Side-chain changes in a minibinder against a DUF4186 domain-containing protein

The target is a bacterial DUF4186 domain-containing protein, with the sequence: MSELDRLFQRLDASTFRRRFRLGSKERQYCLEKGPEVIDRHAADFIAQRLAAAEPRNDGKQTPMRGHPVFIAQHATATCCRGCLEKWHRIAAHQPLSAQQQRYIVTVIHAWLVKEMNR

The starting design is an 80-residue minibinder, with the sequence: GSKVMFFLDEFMDKLEKFSKKDPEFKAAAESFIDKNKDIMDNLNDKNKGKFLKALEKKFKKKFPEMFKELLKLMKKYLGV

Modelled complex:
């Protein structure tokens, strides 16, 4: 069982996290843009909104809806620095390393693939 | 913000923990979540007072100790 499989099992056990789903608009956006563009958007959101040691307006920069990446971030607990620390053992109050940012994008991608295949 | 999503994560964990101990609380918590889904999905500085009032209405009288725990979370992360 992969580390991602274990993470998704933990997330599915959470009443709060397991409820997030893509709506029809978000699904259509994924189909129209394709996985490479969506991954680029995810990397940009993580770098711009979360990577700093003390992100400005943390959490307000991960909207509750609109872009499928935002939904994925809430579903995978990659939406704020507190959630990253609790669920992913990524220390708050330190900048995200490039490796940590790539990990976060990988988690978002994996959730979106799972969700699109439902 | 970021405190809102962390608050909701902790809040739901608390509801689940108390629900395992008390079936009446479980029923109340499920009803509360269902009725307040829209507020929780869009929780912000503008509607956190409405959320607090809903929490008080549902839990303060019947479940005062559990309400105190939930209120601590709101004060810590939402500033109510």
């Amino acid at each position: 069982m992969s580390e991602l499989d274990r993470l998704f099992q933990r997330l599915d056990a959470s009443t709060f996290r397991r409820r997030f789903r893509l709506g029809s608009k978000e699904r259509q956006y994924c189909l129209e843009k394709g996985p490479e563009v969506i991954d680029r958007h995810a990397a940009d959101f993580i770098a711009q909104r979360l990577a700093a040691a003390e992100p400005r307006n943390d959490g307000k920069q991960t909207p509750m809806r609109g872009h499928p990446v935002f939904i994925a971030q809430h579903a995978t607990a990659t939406c704020c620095r507190g959630c990253l620390e609790k669920w992913h053992r990524i220390a708050a109050h330190q900048p995200l390393s490039a490796q940590q940012q790539r990990y976060i994008v990988t988690v978002i991608h994996a959730w979106l693939v799972k969700e699109m295949n439902r | 913000g970021s405190k809102v999503m962390f608050f909701l994560d902790e809040f739901m964990d608390k509801l689940e923990k108390f629900s395992k101990k008390d079936p009446e609380f479980k029923a109340a918590a499920e009803s509360f979540i269902d009725k307040n889904k829209d507020i929780m999905d869009n929780l912000n500085d503008k509607n956190k007072g409405k959320f607090l009032k809903a929490l008080e209405k549902k839990f303060k009288k019947k479940f005062p100790e559990m309400f105190k725990e939930l209120l601590k979370l709101m004060k810590k992360y939402l500033g109510v």

However plausible they seem, the structures and binding effects described here are computed predictions, and none has been measured.

The first variant changes binder Gly1 to Met and, in helix 2, Asp41 to Phe. Gly1 grazes target Asp58, Gly59 and Lys60, while Asp41 just reaches target Met64. Predicted binding stays about the same, and the starting design remains the current lead. Met1 rests against target Gly59 and Cys80, and Phe41 against Phe16, Phe20 and Met64. Elsewhere, binder Asp13 gains a hydrogen bond to the backbone of target Thr15, but binder Asp9 loses its contact with target Phe16, so gains and losses may cancel.

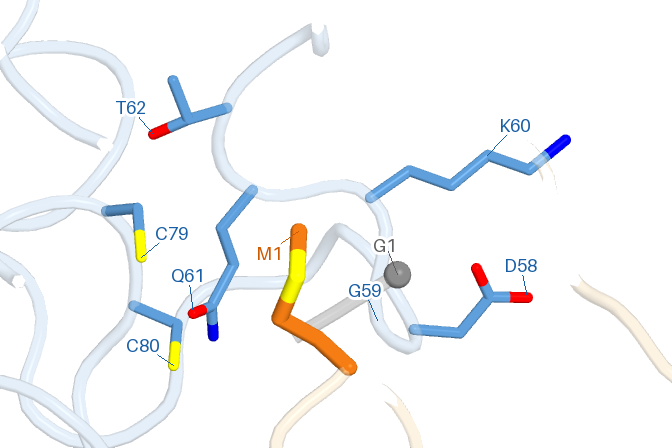
Binder Gly1 to Met, with the old residue in gray, the new in orange, and target residues including Gly59 and Cys80 in blue. Throughout, dashed lines are the polar contacts of just the one model drawn; the description keeps to bonds found in a majority of the models.

The next variant changes binder Gly1 to Asp and Met66 to Glu. Gly1 has only its faint contacts with target Asp58 through Lys60, and Met66, in helix 4, has no lasting contact with the target. The pair is predicted to boost binding, and both changes enter the current lead. Asp1 brushes target Gln61, and Glu66 stays off the interface. Binder Asp13 now hydrogen-bonds to both the backbone and side chain of target Thr15, while binder Lys37 comes near the like charge of target Arg65. The benefit may come from how the binder seats itself, but neither change can be credited alone.

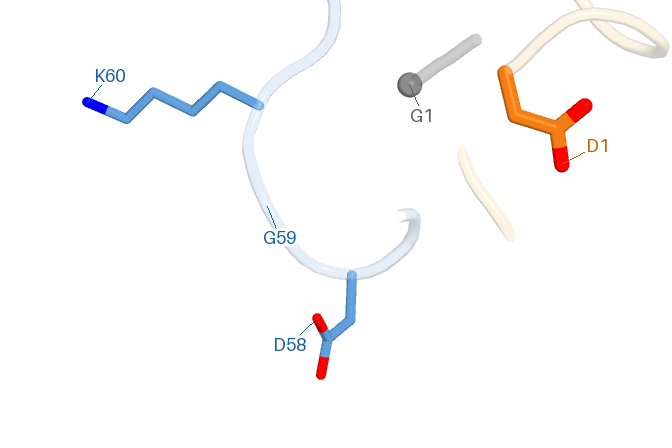
Binder Gly1 to Asp, beside target Asp58, Gly59 and Lys60.

In helix 1, binder Ser2 is changed to Asn. In the current lead, the serine hydrogen-bonds to the backbone of target Gly82. The result is a large predicted loss. The model cannot place the variant reliably on the target, perhaps because the longer amide does not fit where a small hydroxyl meets the backbone.

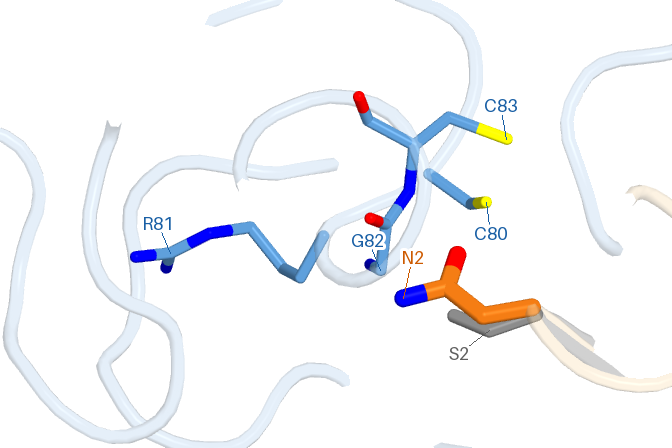
Binder Ser2 to Asn, laid onto the earlier design's pose near target Cys80 through Cys83.

Two changes in helix 1 come together, binder Val4 to Ala and Leu8 to Ile. Val4 only skims target Gln61, whereas Leu8 lies against target Phe16. By the model, this variant is far less likely to bind. No dependable bound arrangement emerges. Isoleucine branches closer to the backbone and may meet the aromatic ring less well, although the loss of valine could also contribute.

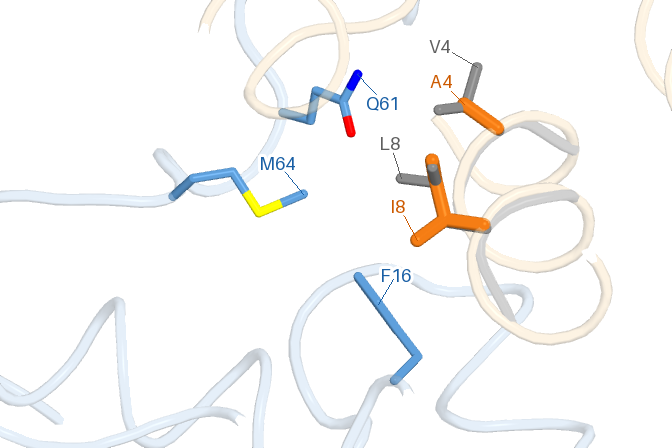
Binder Leu8 to Ile and Val4 to Ala, laid onto the earlier pose with target Phe16, Gln61 and Met64.

Another variant changes binder Phe6 to Met and Glu16 to Phe, both in helix 1. Phe6 sits against target Gly82 and Lys86. Glu16 touches and hydrogen-bonds to target Thr15, and forms a salt bridge with Arg18. The variant is a poorer predicted binder and is set aside. Met6 contacts target Gly82, Cys83 and Lys86, but the new phenylalanine finds no steady partner. The binder shifts: its Asp9 gains target Lys86 and Trp87, its Ser2 trades the bond to target Gly82 for contact with Cys80, and its Met5 leaves target Cys79 and Cys83. The lost contacts probably outweigh the new ones, though either change could be responsible.

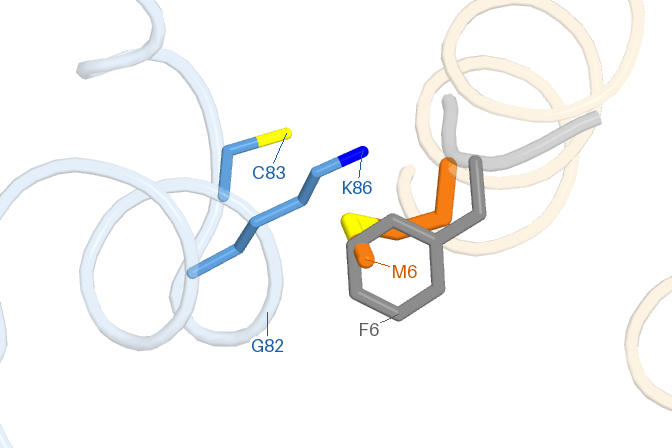
Binder Phe6 to Met, with target Gly82, Cys83 and Lys86.

Binder Met5 to Tyr is paired with Asp9 to Phe, on the same helix. Met5 nestles among target Phe16, Met64, Cys79, Cys80 and Cys83. Asp9 hydrogen-bonds to target Ser14, touches Phe16 and forms a salt bridge with Arg17. Together the changes are predicted to diminish binding greatly. The model finds no convincing complex. A rigid ring may crowd the space that methionine fills, and phenylalanine cannot replace the polar bonds of aspartate, but these effects are not separated here.

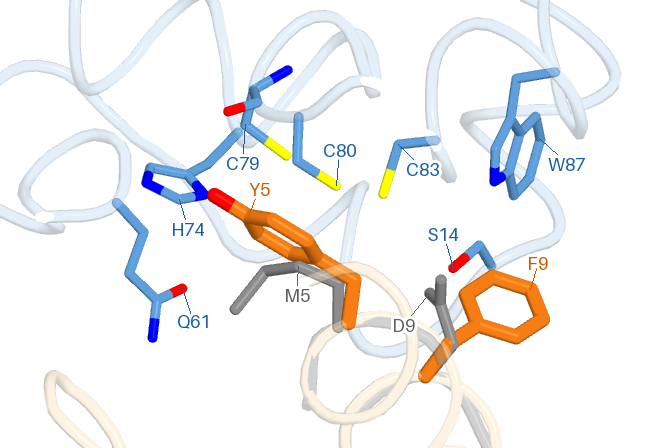
Binder Met5 to Tyr and Asp9 to Phe, laid onto the earlier pose among target residues including Ser14, His74, Cys79 and Trp87.

In helix 2, binder Ile33, which makes only glancing contact with target Arg19, is changed to Lys. A large predicted loss follows, with no reliable placement of the binder. So faint a contact does not explain this, although repulsion from the arginine or disturbed packing within the binder is possible.

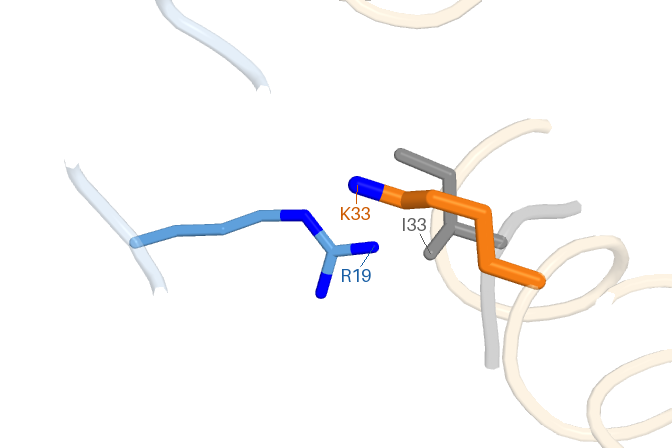
Binder Ile33 to Lys, near target Arg19.

Binder Asp9 to Asn alters the residue that meets target Ser14, Phe16 and Arg17, this time on its own. The variant is far less likely to bind, by the model, and its position on the target is uncertain. Asparagine is nearly the size of aspartate but neutral, which suggests that the negative charge facing target Arg17 matters.

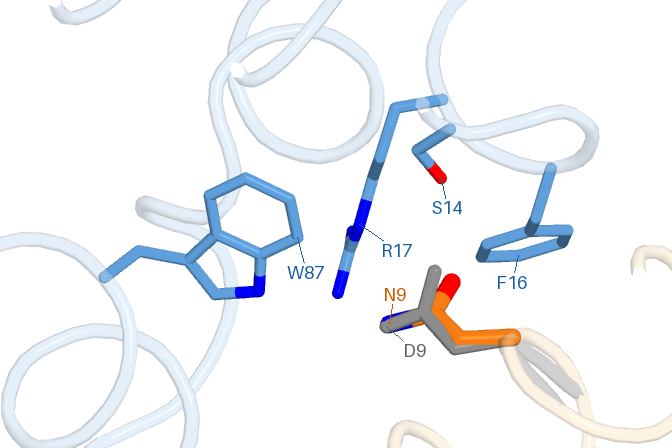
Binder Asp9 to Asn, laid onto the earlier pose with target Ser14, Phe16, Arg17 and Trp87.

The next variant combines binder Ser2 to His with Met12 to Glu. Ser2 bonds to the backbone of target Gly82, and Met12, further along helix 1, lies across target Thr15, Phe16 and Arg19. This is a much poorer predicted binder, for which no trustworthy complex is obtained. Histidine may be too bulky, and glutamate would put a charge against an aromatic surface. Either could account for the result.

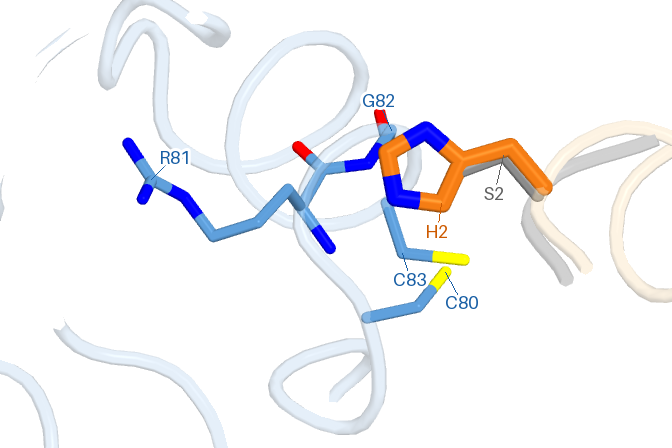
Binder Ser2 to His, laid onto the earlier pose near target Cys80 through Cys83.

Binder Asp38 to Gln replaces a helix 2 residue that forms a salt bridge with target Arg65. Predicted binding is essentially unchanged, and the current lead keeps Asp38. Gln38 only brushes the arginine. This bridge appears dispensable, possibly because binder Asp41 pairs with the same target residue.

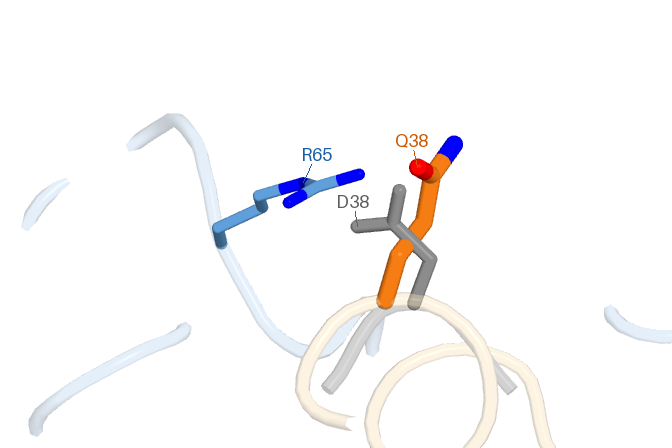
Binder Asp38 to Gln, beside target Arg65.

Binder Phe6 to Asn removes the ring that rests on target Gly82 and Lys86. The change is predicted to diminish binding sharply, and leaves the bound arrangement unresolved. A small polar amide probably cannot cover the glycine and the hydrocarbon part of the lysine as a large nonpolar side chain does.

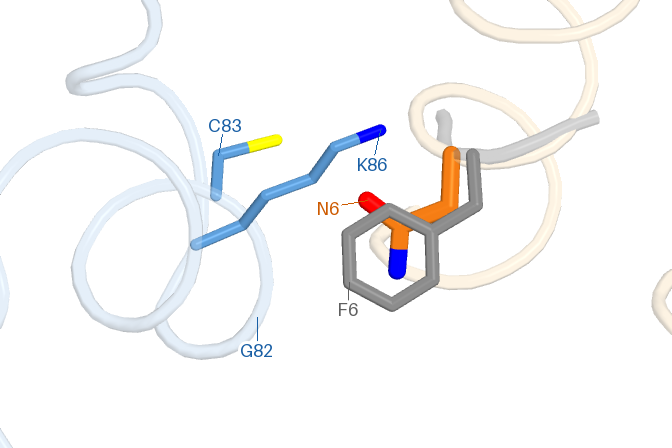
Binder Phe6 to Asn, with target Gly82, Cys83 and Lys86.

In helix 2, binder Lys37 is changed to Met. The lysine lies close to target Arg65, another positive residue. The outcome is a large predicted loss, with no well-defined complex. Removing a repulsion would ordinarily be expected to help, so the interface contacts offer no explanation.

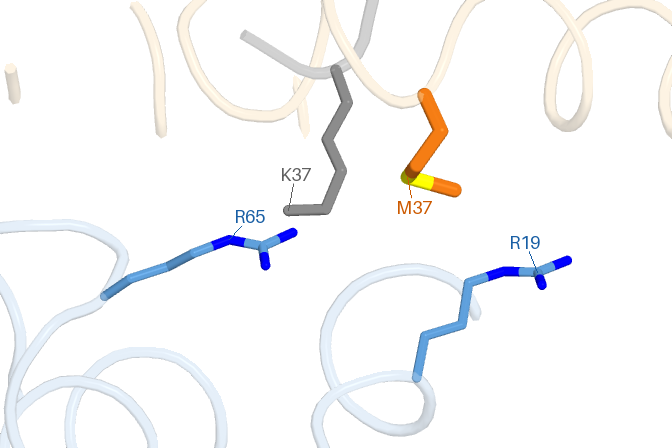
Binder Lys37 to Met, with target Arg19 and Arg65.

Binder Ser2 to Tyr puts an aromatic side chain where serine bonds to the backbone of target Gly82. By the model, binding becomes far less likely. The variant cannot be positioned with confidence. Tyrosine keeps a hydroxyl but carries it much further out, and the result agrees with those for asparagine and histidine in suggesting that space here is tight.

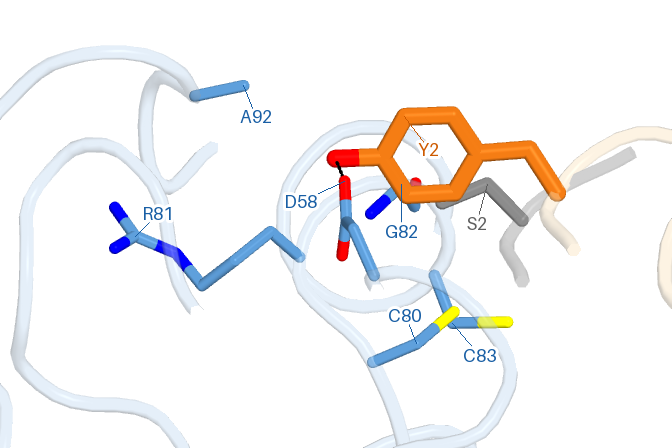
Binder Ser2 to Tyr, with target residues including Asp58, Cys80 and Gly82.

Binder Asp41 to Glu lengthens a helix 2 side chain that touches target Met64 and Arg65 and forms a salt bridge with the latter. This brings a predicted gain, and Glu41 joins Asp1 and Glu66 in the current lead. Glutamate has the same partners as aspartate, so no new contact explains the gain. Its extra methylene may allow a more relaxed geometry.

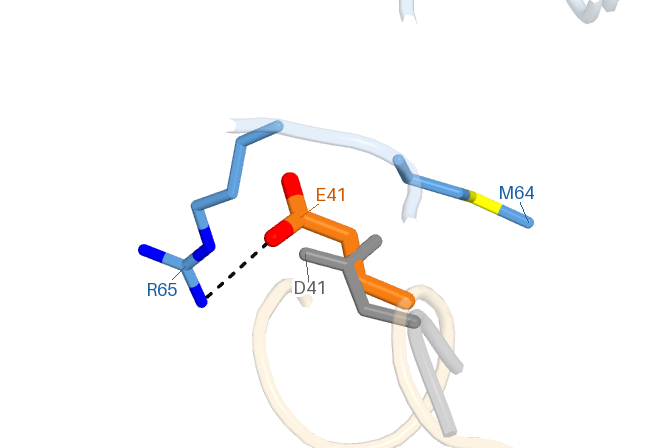
Binder Asp41 to Glu, with target Met64 and Arg65.

At the amino terminus, binder Asp1 is changed to Leu. In the current lead, Asp1 lightly touches target Asn57, Lys60, Gln61 and Cys80. The variant is a much poorer predicted binder. Leu1 only grazes target Gln61, and binder Asp9 loses its contact with target Phe16. These small differences hardly explain so large an effect, though aspartate may help by stabilizing the start of helix 1, where a negative charge is generally favorable.

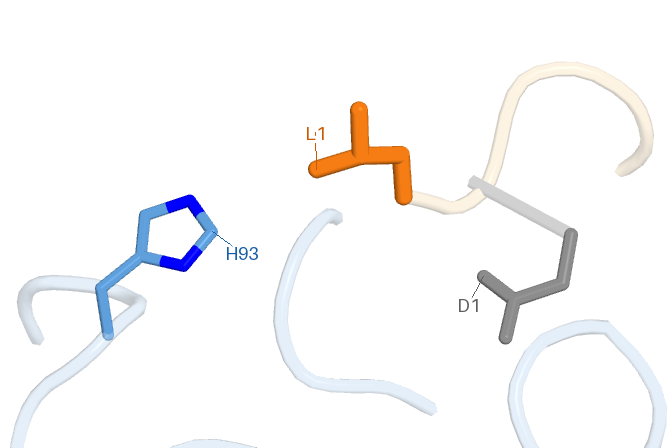
Binder Asp1 to Leu, with the old binder laid onto the new pose and target His93 drawn.

Binder Asp9 to Val places a branched nonpolar residue where aspartate contacts target Ser14, Phe16 and Arg17. It is predicted to diminish binding severely, and no credible bound structure results. Valine can form neither the side-chain hydrogen bond nor the salt bridge, which again points to a need for negative charge.

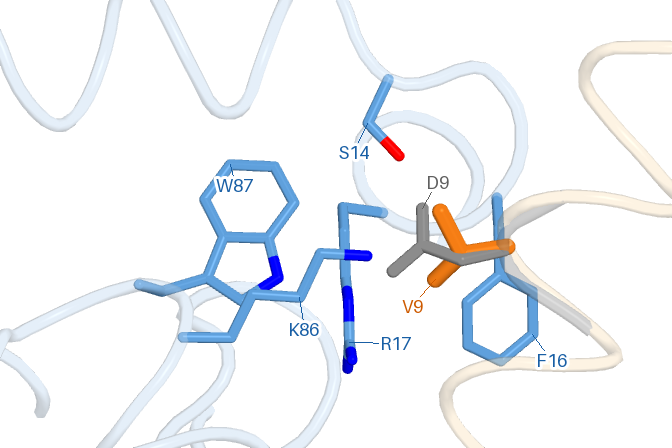
Binder Asp9 to Val, laid onto the earlier pose with target Ser14, Phe16, Arg17, Lys86 and Trp87.

Binder Asp13 to Glu extends the helix 1 residue that hydrogen-bonds to both the backbone and side chain of target Thr15. The predicted loss is large, and the model settles on no clear complex. Since the charge is preserved, the likely cause is length, with the paired hydrogen bonds depending on the short reach of aspartate.

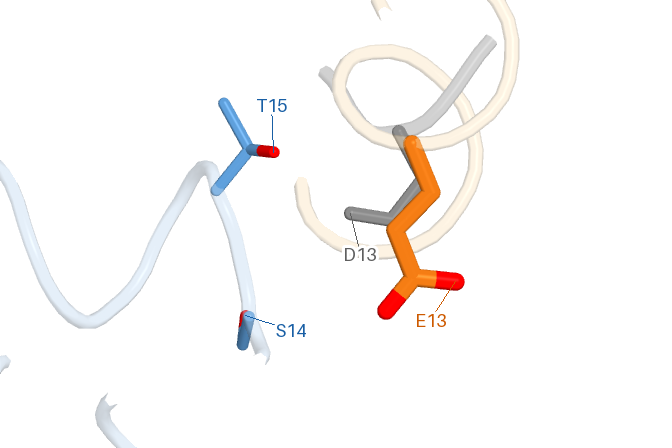
Binder Asp13 to Glu, beside target Ser14 and Thr15.

Binder Asp9 to Glu extends the residue that hydrogen-bonds to target Ser14, touches Phe16 and pairs with Arg17. The variant is a far better predicted binder and becomes the current lead. Glu9 gives up target Ser14 but keeps Phe16 and Arg17, adds a salt bridge with Lys86, and both leans on and hydrogen-bonds to Trp87. Aspartate also reaches target Lys86 and Trp87 in the starting design and in the shifted variant. The advantage of glutamate may therefore be that it reaches them while binder Ser2 stays bonded to target Gly82 and binder Met5 stays against target Cys83.

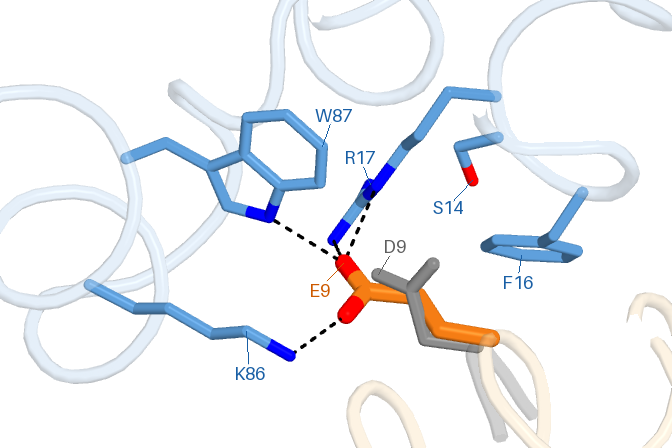
Binder Asp9 to Glu, with target Ser14, Phe16, Arg17, Lys86 and Trp87.

This variant is the best design overall, carrying Gly1 to Asp, Asp9 to Glu, Asp41 to Glu and Met66 to Glu. It is predicted to bind far better than the starting design, and its interface is modelled with confidence. Its sequence is: DSKVMFFLEEFMDKLEKFSKKDPEFKAAAESFIDKNKDIMENLNDKNKGKFLKALEKKFKKKFPEEFKELLKLMKKYLGV

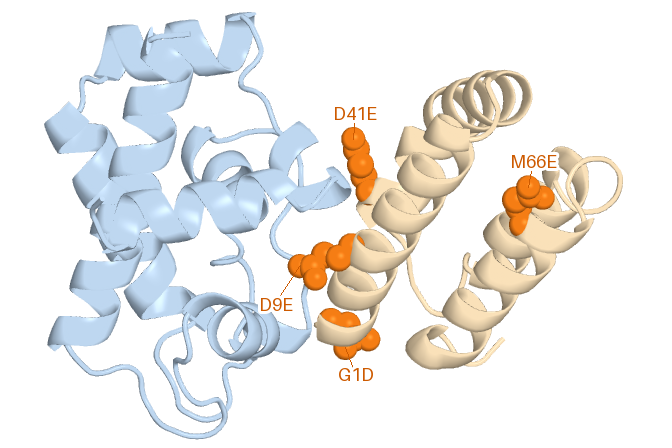
The whole final complex, with the target in pale blue, the binder in pale orange, and side chains that differ from the start as orange spheres.

The predictions favor a binder whose first helix presents a nonpolar patch bordered by acids. Binder Met5, Leu8 and Met12 gather around target Phe16, with Met5 also reaching target Met64, His74, Cys79 and Cys83, while binder Phe6 covers target Gly82 and Lys86. Of these four, only Phe6 is changed alone, so its case is the clearest. The preferred length of each acid depends on its site. Glutamate suits binder position 9, between target Arg17 and Lys86, and position 41 in helix 2, against target Met64 and Arg65, whereas aspartate suits position 13, at target Thr15. Binder Glu16 adds a salt bridge to target Arg18, and the charge at binder position 38 appears optional.

The model also favors a small serine at binder position 2 and aspartate over leucine at position 1, and it argues for keeping binder Ile33 and Lys37 despite their marginal contacts. The changes it disfavors are added bulk at position 2, a small polar residue at position 6, loss of charge at position 9 and extra length at position 13.